# Engineering a minibinder against a DUF1857 family protein

A tryptophan at the end of a run of acidic loop residues marked the binding site on the target, a DUF1857 family protein from Hyphomicrobiales. The binder was a 68-residue miniprotein. Every structure and every verdict on binding came from computational prediction, and none from measurement.

Target sequence: MTAEIHVRYSPDDEWLGQLVATVKSGTFSGTSSAWFDRQAVKDGFINTRREFPISAASPPVIQGGFWDRDRKGILEQCHLRIAVRPYNVRGELLVVVDLATESRTNPDRDQQQSVTVRFLTEYGNLDTFAAEFEQVLDGQRERATLLGSKT

Starting binder: MKDILTIEVDGVKFEVNAGDPESVEKVLKKIREEFSKTNKHNWQLIYLVRKRLKRILRALKRKLRRQQ

In silico complex, binder last:
């Protein structure tokens, strides 16, 4: 069984839109969404991962949700995060996916659903995903898929 | 008619005359300029504020067209 992520994008306009991510790995699965600046996703994840090799100190990441109003850079409630970092010297990459439902009040956070999935992938799969994902953000493709390594 | 609204989004305040389409368009531009600087904003909140302002603008434009 191979882990996989699917992403799709619903634009509001040329600037903002909603990413919807679904992950499945064995019996663990989840879906969630967050709003993003479209160009910032391109700059922060798609273009950053084109650097070779990928840096563990500054890995490509997509993350979104409710940011802390007073403390800049603090993601108070994460709804969607996909990060990719080096795993070993053989060129395997670790993908970490955090998906969670939205909670608008503090008492309701006790009822928040979430899933975290971790799986290995390889540069070829990541390159395919990045190409598909750029097409999704540009409105030329409905869905992009990142496949995990078989094993 | 003056209909001044103070809108706060993601810690930033804007004033808009909801009865003046030029004022609404100007504030929509200011919001875009303010929040294009980083990628760490409550984008859903910004979207909702923009949606409200766009609705106001559409209503104003319909009112002006009917008066022709």
């Amino acid at each position: 069984m191979t882990a996989e992520i699917h992403v799709r994008y619903s634009p509001d306009d040329e600037w903002l839109g909603q990413l919807v991510a679904t992950v499945k790995s064995g019996t663990f699965s989840g879906t969630s969404s967050a709003w993003f600046d479209r160009q910032a996703v391109k700059d922060g994840f798609i273009n950053t991962r084109r650097e070779f090799p990928i840096s563990a100190a500054s890995p490509p990441v997509i993350q979104g949700g409710f940011w802390d109003r007073d403390r800049k850079g603090i993601l108070e409630q994460c709804h969607l995060r996909i990060a990719v970092r080096p795993y070993n010297v053989r060129g395997e990459l670790l993908v970490v996916v955090d998906l969670a439902t939205e909670s608008r009040t503090n008492p309701d956070r006790d009822q928040q659903q979430s899933v975290t999935v971790r799986f290995l992938t390889e540069y070829g799969n990541l390159d395919t995903f990045a190409a598909e994902f750029e097409q999704v953000l540009d409105g030329q493709r409905e869905r992009a898929t990142l496949l995990g390594s078989k094993t | 008619m003056k209909d001044i609204l103070t809108i706060e989004v993601d810690g930033v305040k804007f004033e808009v005359n909801a009865g003046d389409p030029e004022s609404v368009e100007k504030v929509l531009k200011k919001i875009r300029e303010e929040f294009s600087k980083t990628n760490k904003h409550n984008w859903q909140l910004i979207y909702l504020v923009r949606k409200r302002l766009k609705r106001i603008l559409r209503a104003l434009k319909r009112k002006l067209r009917r008066q022709q």

In the starting model, that tryptophan, target Trp15, lay among binder Arg32, Phe35, Trp43, Ile46 and Arg50. The binder's second helix also covered target Trp35 and formed salt bridges with target Asp12 and Asp13, while the loop preceding that helix met target Ala40 and Trp67. Each variant was compared with the parent sequence, meaning the best design up to that point.

## R32V, F35A and W43H

Together, R32V, F35A and W43H were expected to reduce affinity, and they were discarded. Binder Arg32 and Phe35, in the first helix, had rested against target Trp15, and Trp43, in the second, had reached from target Trp15 and Leu16 to Trp35, Phe36 and Asp37. Smaller side chains probably left this largely aromatic surface poorly covered, although the variant could not be placed reliably.

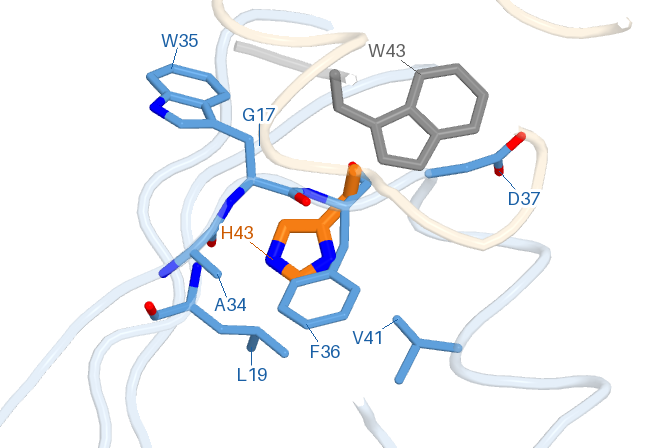
W43H overlaid on the parent's pose, with the old side chain in gray, the new in orange, and target residues including Trp35, Phe36 and Asp37 in blue. These views use one predicted model apiece and draw its polar contacts as dashes; some don't hold up in repeat predictions, and the text doesn't count them.

## Y47A

Y47A was expected to enhance affinity, and the variant became the parent sequence. In the second helix, binder Tyr47 had touched target Asp12 and Trp35, whereas alanine met only Trp35. Target Asp12 also changed salt-bridge partners, leaving binder Arg50 and Lys54 for Lys51. Removing the bulky ring may have let the helix settle more comfortably against the acidic loop.

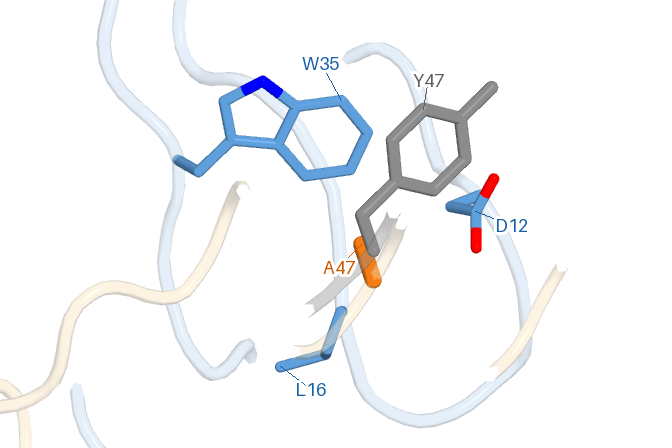
Y47A beside target Asp12, Leu16 and Trp35.

## R32K

Predicted affinity hardly moved with R32K, so arginine stayed. Lysine still lay against target Trp15 but lost the salt bridge to target Glu14, and the backbone hydrogen bond from binder His41 to target Trp67 also disappeared. Neither interaction seemed decisive in this background.

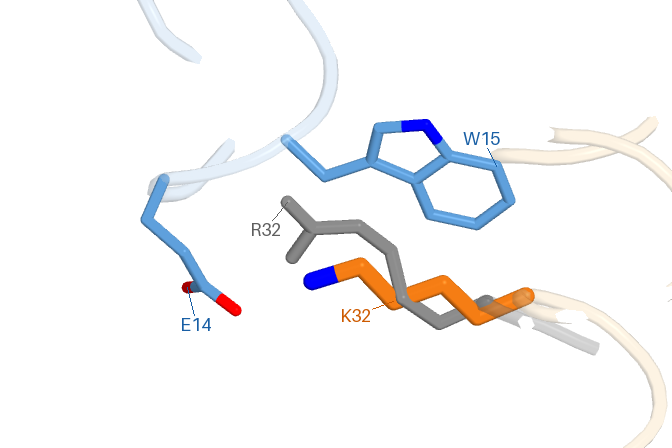
R32K with target Glu14 and Trp15.

## N39V

The loop substitution N39V was expected to reduce affinity and was rejected. Both side chains contacted target Ala40. Binder Lys40 gained contact with target Gly73, while His41 lost its backbone bond to target Trp67. R32K had shed that same bond without penalty, so the loss alone was a weak explanation. Valine, which branches close to the backbone, may have suited the loop's shape less well.

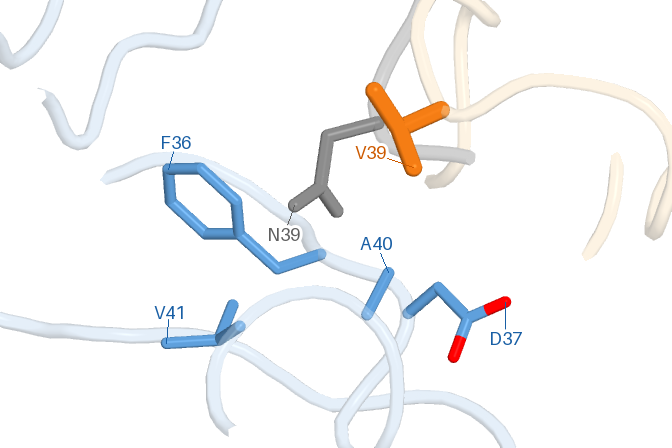
N39V near target Phe36, Asp37, Ala40 and Val41.

## A47I

A47I left expected affinity about the same, and alanine was retained. Isoleucine kept the contact with target Trp35 and extended to target Leu16. The position evidently had room for a medium aliphatic side chain, but the extra contact brought no clear benefit.

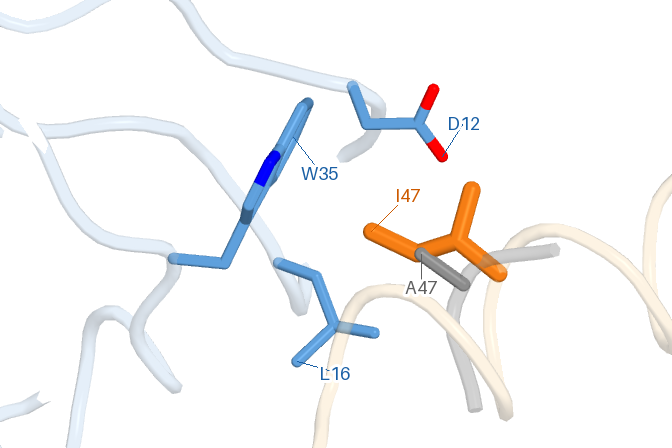
A47I among target Asp12, Leu16 and Trp35.

## R32N, N42D and Q44L

A large reduction in affinity was predicted for R32N, N42D and Q44L, which were dropped. In the parent sequence, binder Arg32 had engaged target Glu14 and Trp15, and Asn42 had hydrogen-bonded to the backbone of target Trp67. Binder Gln44 had touched target Trp35 and bonded to target Arg104, a hydrogen bond that leucine could not supply. Lost polar interactions were a plausible cause, but no trustworthy model of the complex emerged.

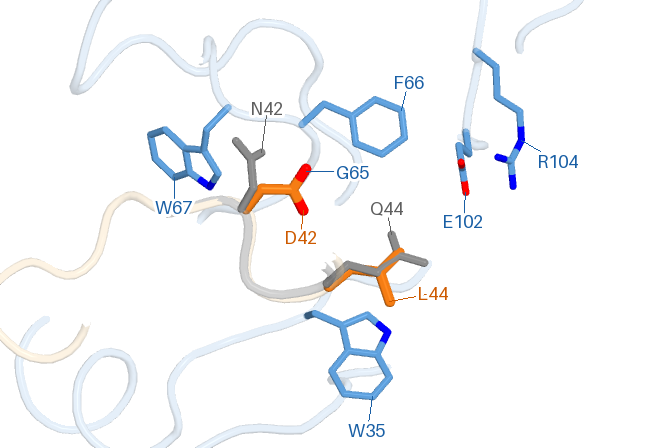
Q44L and N42D with target Trp35, Phe66, Trp67, Glu102 and Arg104.

## R50S

On its own, R50S was expected to reduce affinity, so the parent sequence stood. From the second helix, binder Arg50 had paired with target Asp13 and lain against target Trp15. The variant's placement was uncertain, but serine was probably too short to serve either partner.

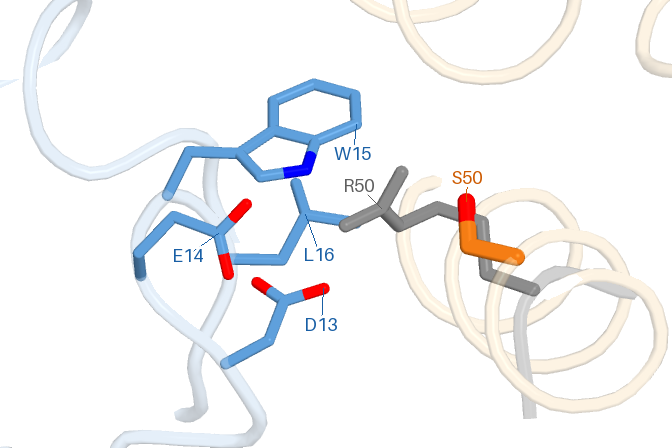
R50S facing target Asp13, Glu14, Trp15 and Leu16.

## K37R, K40R and R50Q

The variant with K37R, K40R and R50Q had lower predicted affinity and was set aside. Binder loop position 37 made no lasting target contact with either side chain, and Arg40 added target Gly73 to the existing contact with Trp67. Binder Gln50 stayed against target Trp15 but replaced the salt bridge to Asp13 with a hydrogen bond. Losing positive charge beside the acidic loop may have mattered, though that substitution was not isolated.

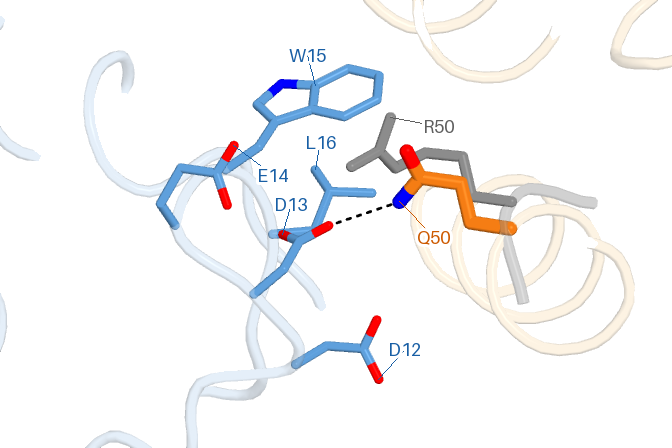
R50Q beside the target segment from Asp12 to Leu16.

## K37F, H41R and K51L

Combining K37F, H41R and K51L was expected to reduce affinity sharply, and none was kept. Binder Lys37 had lacked a stable partner, His41 had made a backbone hydrogen bond to target Trp67, and Lys51 had paired with target Asp12. Leucine could not preserve that salt bridge, but without a dependable structure the loop substitutions remained suspects too.

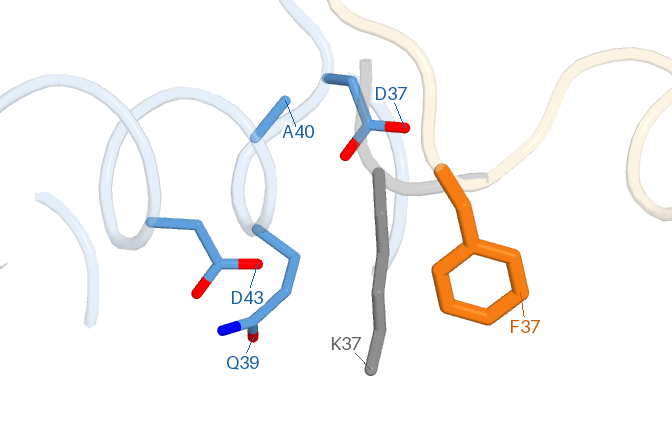
K37F near target Asp37, Gln39, Ala40 and Asp43.

## I31G, A47E and R50Y

Predicted affinity fell steeply with I31G, A47E and R50Y, leaving the parent sequence in place. Binder Ile31 and Arg50 had both contacted target Trp15, Arg50 had also paired with target Asp13, and Ala47 had met target Trp35. No convincing binding arrangement was found. Glycine may have loosened the first helix, or glutamate may have been repelled by target Asp12, and the tyrosine's own effect could not be separated.

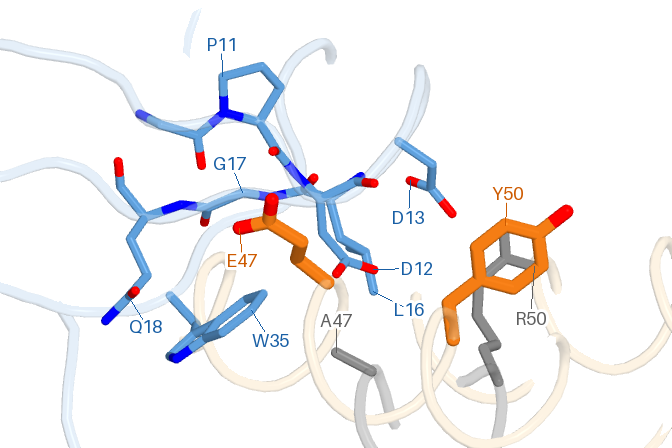
R50Y and A47E superimposed on the parent's pose near target Asp12, Asp13, Leu16 and Trp35.

## Q44D, L45D and K51R

Q44D, L45D and K51R, all in the second helix, were expected to enhance affinity greatly and entered the parent sequence. Binder Asp44 remained against target Trp35 and turned the hydrogen bond with target Arg104 into a salt bridge. Binder Arg51 kept the salt bridge to target Asp12 and added packing against it. Position 45 had no persistent target contact before or after. Better charge matching along the helix was a likely explanation, with the credit belonging to the set.

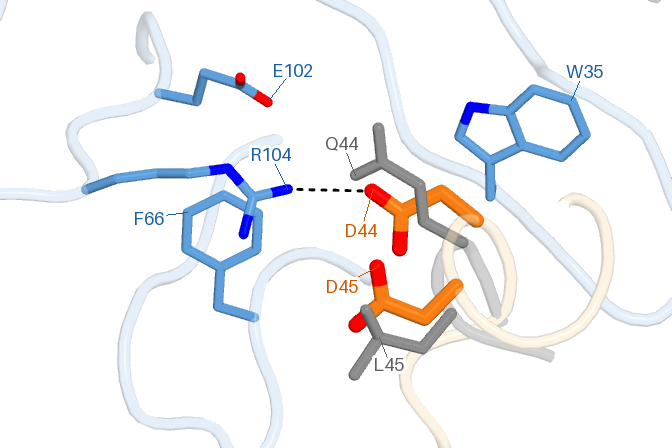
Q44D and L45D with target Trp35, Phe66, Glu102 and Arg104.

## R32K, W43M and I46V

A loss of affinity was expected from R32K, W43M and I46V, which were not adopted. Binder Lys32 gave up the salt bridge to target Glu14. Binder Met43 reached target Trp35 and Phe36 but no longer Trp15, Leu16 or Asp37, while Val46 still met target Trp15 and Leu16. Binder Asn39 gained packing against target Phe36 and hydrogen bonds with Asp37 and Trp67. Thinner coverage around target Trp15 may have outweighed those gains.

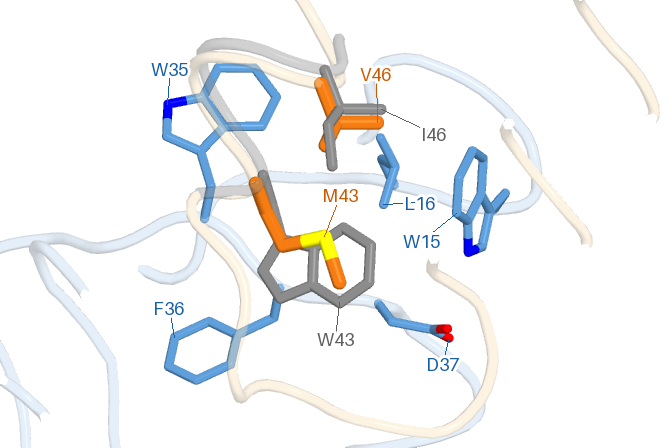
W43M and I46V against target Trp15, Leu16, Trp35, Phe36 and Asp37.

## K37G, W43M and R50Y

The combination of K37G, W43M and R50Y was expected to enhance affinity and was carried forward. Binder Gly37 formed a new backbone hydrogen bond to target Asp37, and Met43 covered only target Trp35 and Asp37. Binder Tyr50 exchanged salt bridges with target Asp13 and Glu14 for a hydrogen bond to Asp13, and lay against Leu16 as well as Trp15.

Elsewhere, binder Ser36 gained a hydrogen bond to target Trp15, and Arg32 and Asn39 gained packing against target Glu14 and Phe36, respectively. Binder Asn42 left target Trp67, Ile46 left target Trp15, and Asp44 lost its bridge to target Arg104.

Both W43M and R50Y had appeared in poorer variants, so context mattered. Tyrosine perhaps covered the surface that binder Trp43 vacated, while flexible glycine let the loop approach the target.

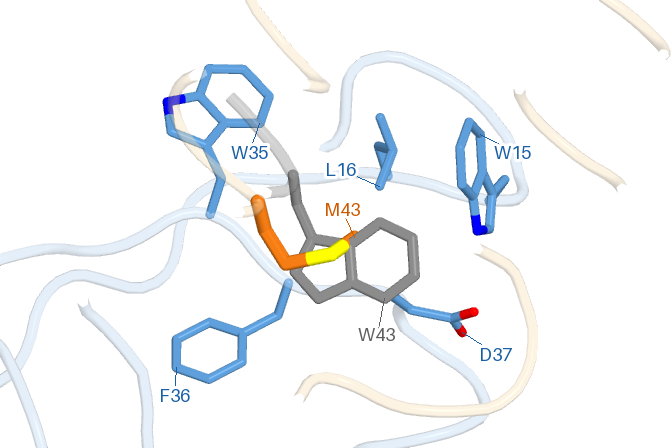
W43M with target Trp15, Leu16, Trp35, Phe36 and Asp37.

## R32L

R32L made little difference to expected affinity and was not retained. Leucine preserved contact with target Trp15 but abandoned Glu14, and binder Ser36 switched from hydrogen bonding with Trp15 to simply touching it. As with R32K, the salt bridge appeared dispensable when the tryptophan remained covered.

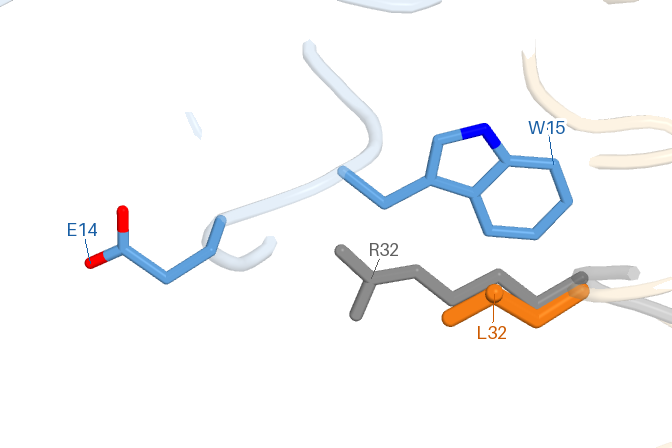
R32L beside target Glu14 and Trp15.

## D10I, R32Q and N42Q

With D10I, R32Q and N42Q, affinity was expected to drop substantially, and the variant was rejected. Binder Asp10 had only grazed target Arg69, Arg32 had engaged target Glu14 and Trp15, and Asn42 had rested on target Phe66. The new complex was too uncertain to interpret. Both variants that replaced Asn42 fared very badly, hinting at a role in shaping the loop, but both carried other substitutions.

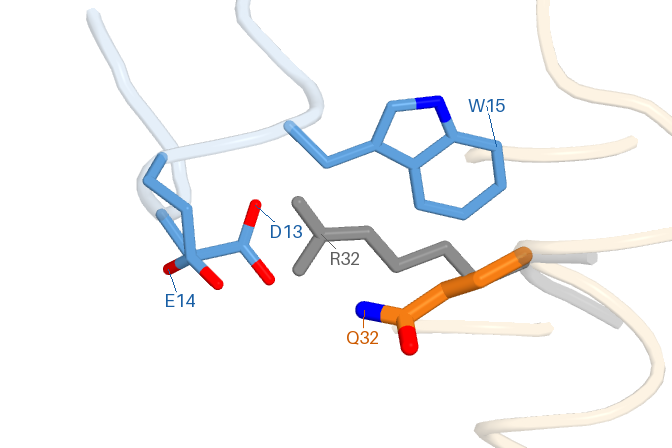
R32Q overlaid on the parent's pose beside target Asp13, Glu14 and Trp15.

## G11Y

No appreciable change in affinity was predicted for G11Y, so glycine remained. In this binder loop, tyrosine turned a glancing contact with target Arg69 into packing, while binder Ile31 lost touch with target Trp15. The changes may have cancelled, or both may have been minor.

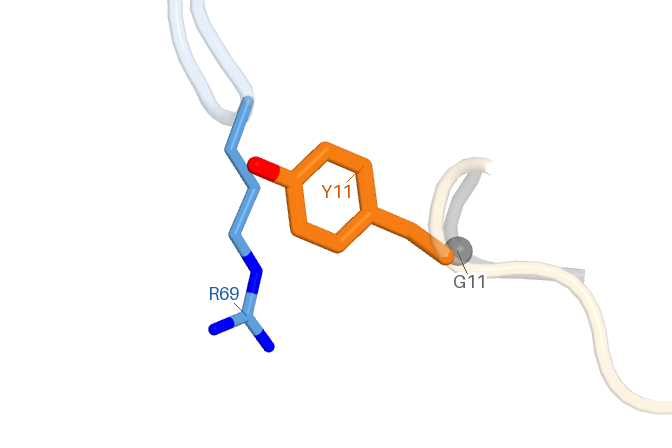
G11Y next to target Arg69.

## I31V

I31V was essentially neutral for predicted affinity, and the parent sequence kept isoleucine. The shorter side chain in the first helix only brushed target Trp15, suggesting that close packing from this position contributed little.

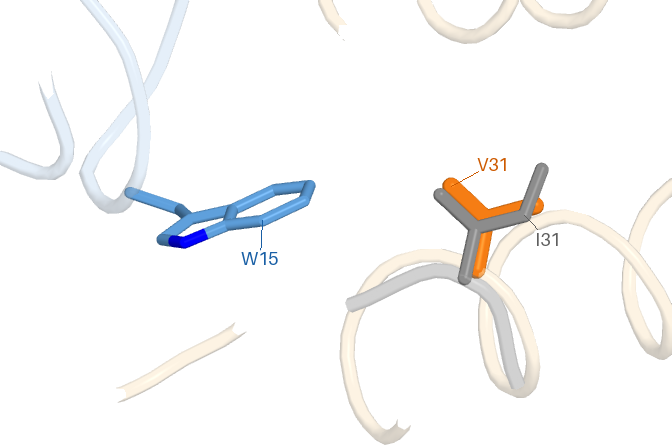
I31V near target Trp15.

## K40D

Reversing a loop charge with K40D was expected to leave affinity much as it was, and lysine was kept. Both side chains lay against target Trp67, so this contact apparently did not depend on positive charge.

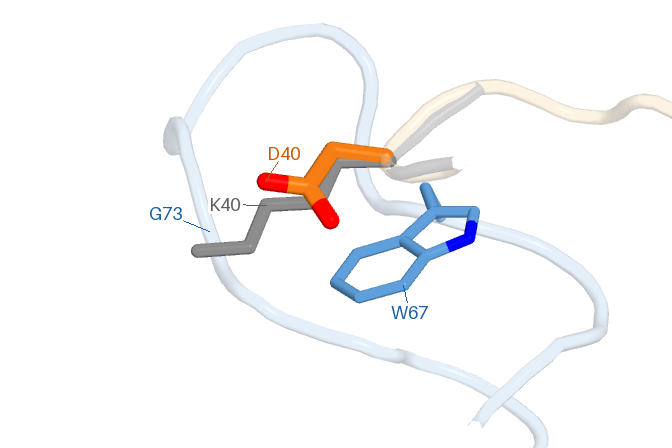
K40D with target Trp67 and Gly73.

## R32K, K40N and Y50R

R32K, K40N and Y50R were expected to reduce affinity markedly and were discarded. Binder Lys32 kept target Trp15 but lost Glu14, and Asn40 stayed on target Trp67. Binder Arg50 restored the salt bridge to target Asp13 and still touched Trp15, but released Leu16. Binder Ser36 traded its hydrogen bond to target Trp15 for packing, Ile46 returned to that tryptophan, Asn42 shifted from target Phe66 to Trp67, and Met43 left target Asp37.

Because single substitutions at binder positions 32 and 40 had been neutral, Y50R was the likeliest cause, though unproven. Arginine may have been a poorer companion for Met43 than for the larger Trp43.

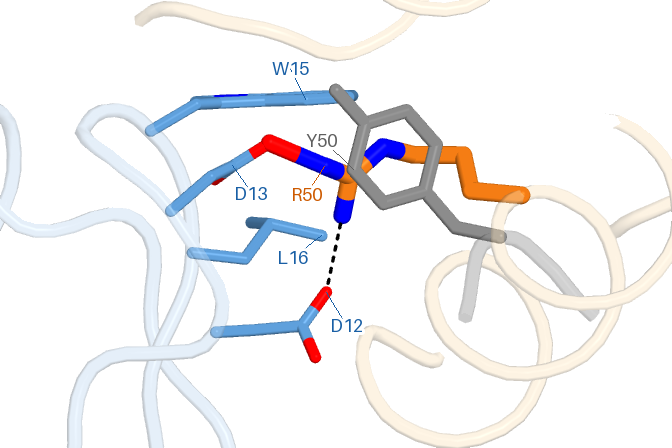
Y50R among target Asp12, Asp13, Trp15 and Leu16.

## The resulting design

The best design carried K37G, W43M, Q44D, L45D, Y47A, R50Y and K51R. Its interface was modelled with confidence, and its expected affinity was far higher than that of the starting binder.

Final binder: MKDILTIEVDGVKFEVNAGDPESVEKVLKKIREEFSGTNKHNMDDIALVYRRLKRILRALKRKLRRQQ

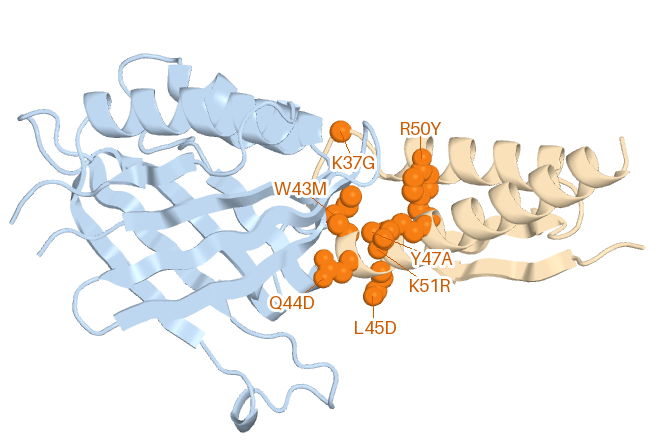
The whole final complex, with the target in pale blue, the binder in pale orange, and side chains that differ from the start as orange spheres.

## What the target wanted from a binder

The predictions favored broad coverage of target Trp15 and Leu16. Binder Ile31, Arg32, Phe35 and Tyr50 surrounded the tryptophan, and Ser36 hydrogen-bonded to it. Binder position 50 did best with a large side chain that could both pack there and bond to target Asp13: arginine served alongside Trp43, and tyrosine alongside Met43 and Gly37. Against target Trp35, binder position 47 favored alanine or isoleucine over tyrosine.

The preferred second helix also complemented the target's charges. Basic Arg51 and Lys54 faced the target's acidic loop, and acidic Asp44 and Asp45 lay toward target Arg104. In the final model Asp45 held that salt bridge, while Asp44 bonded to the backbone of target Trp35, close to the like charge of target Glu102. The binder loop from Gly37 to Asn42 met target Phe36, Asp37, Phe66 and Trp67 through packing and backbone hydrogen bonds, with asparagine preferred at 39 and, less certainly, at 42.

Binder positions 11, 31, 32 and 40 tolerated the single substitutions tried. The predictions argued against valine at 39, tyrosine at 47 and serine at 50, and against combinations that thinned the packing around target Trp15 or made the binder less positive beside target Asp12 and Asp13 without compensating contacts.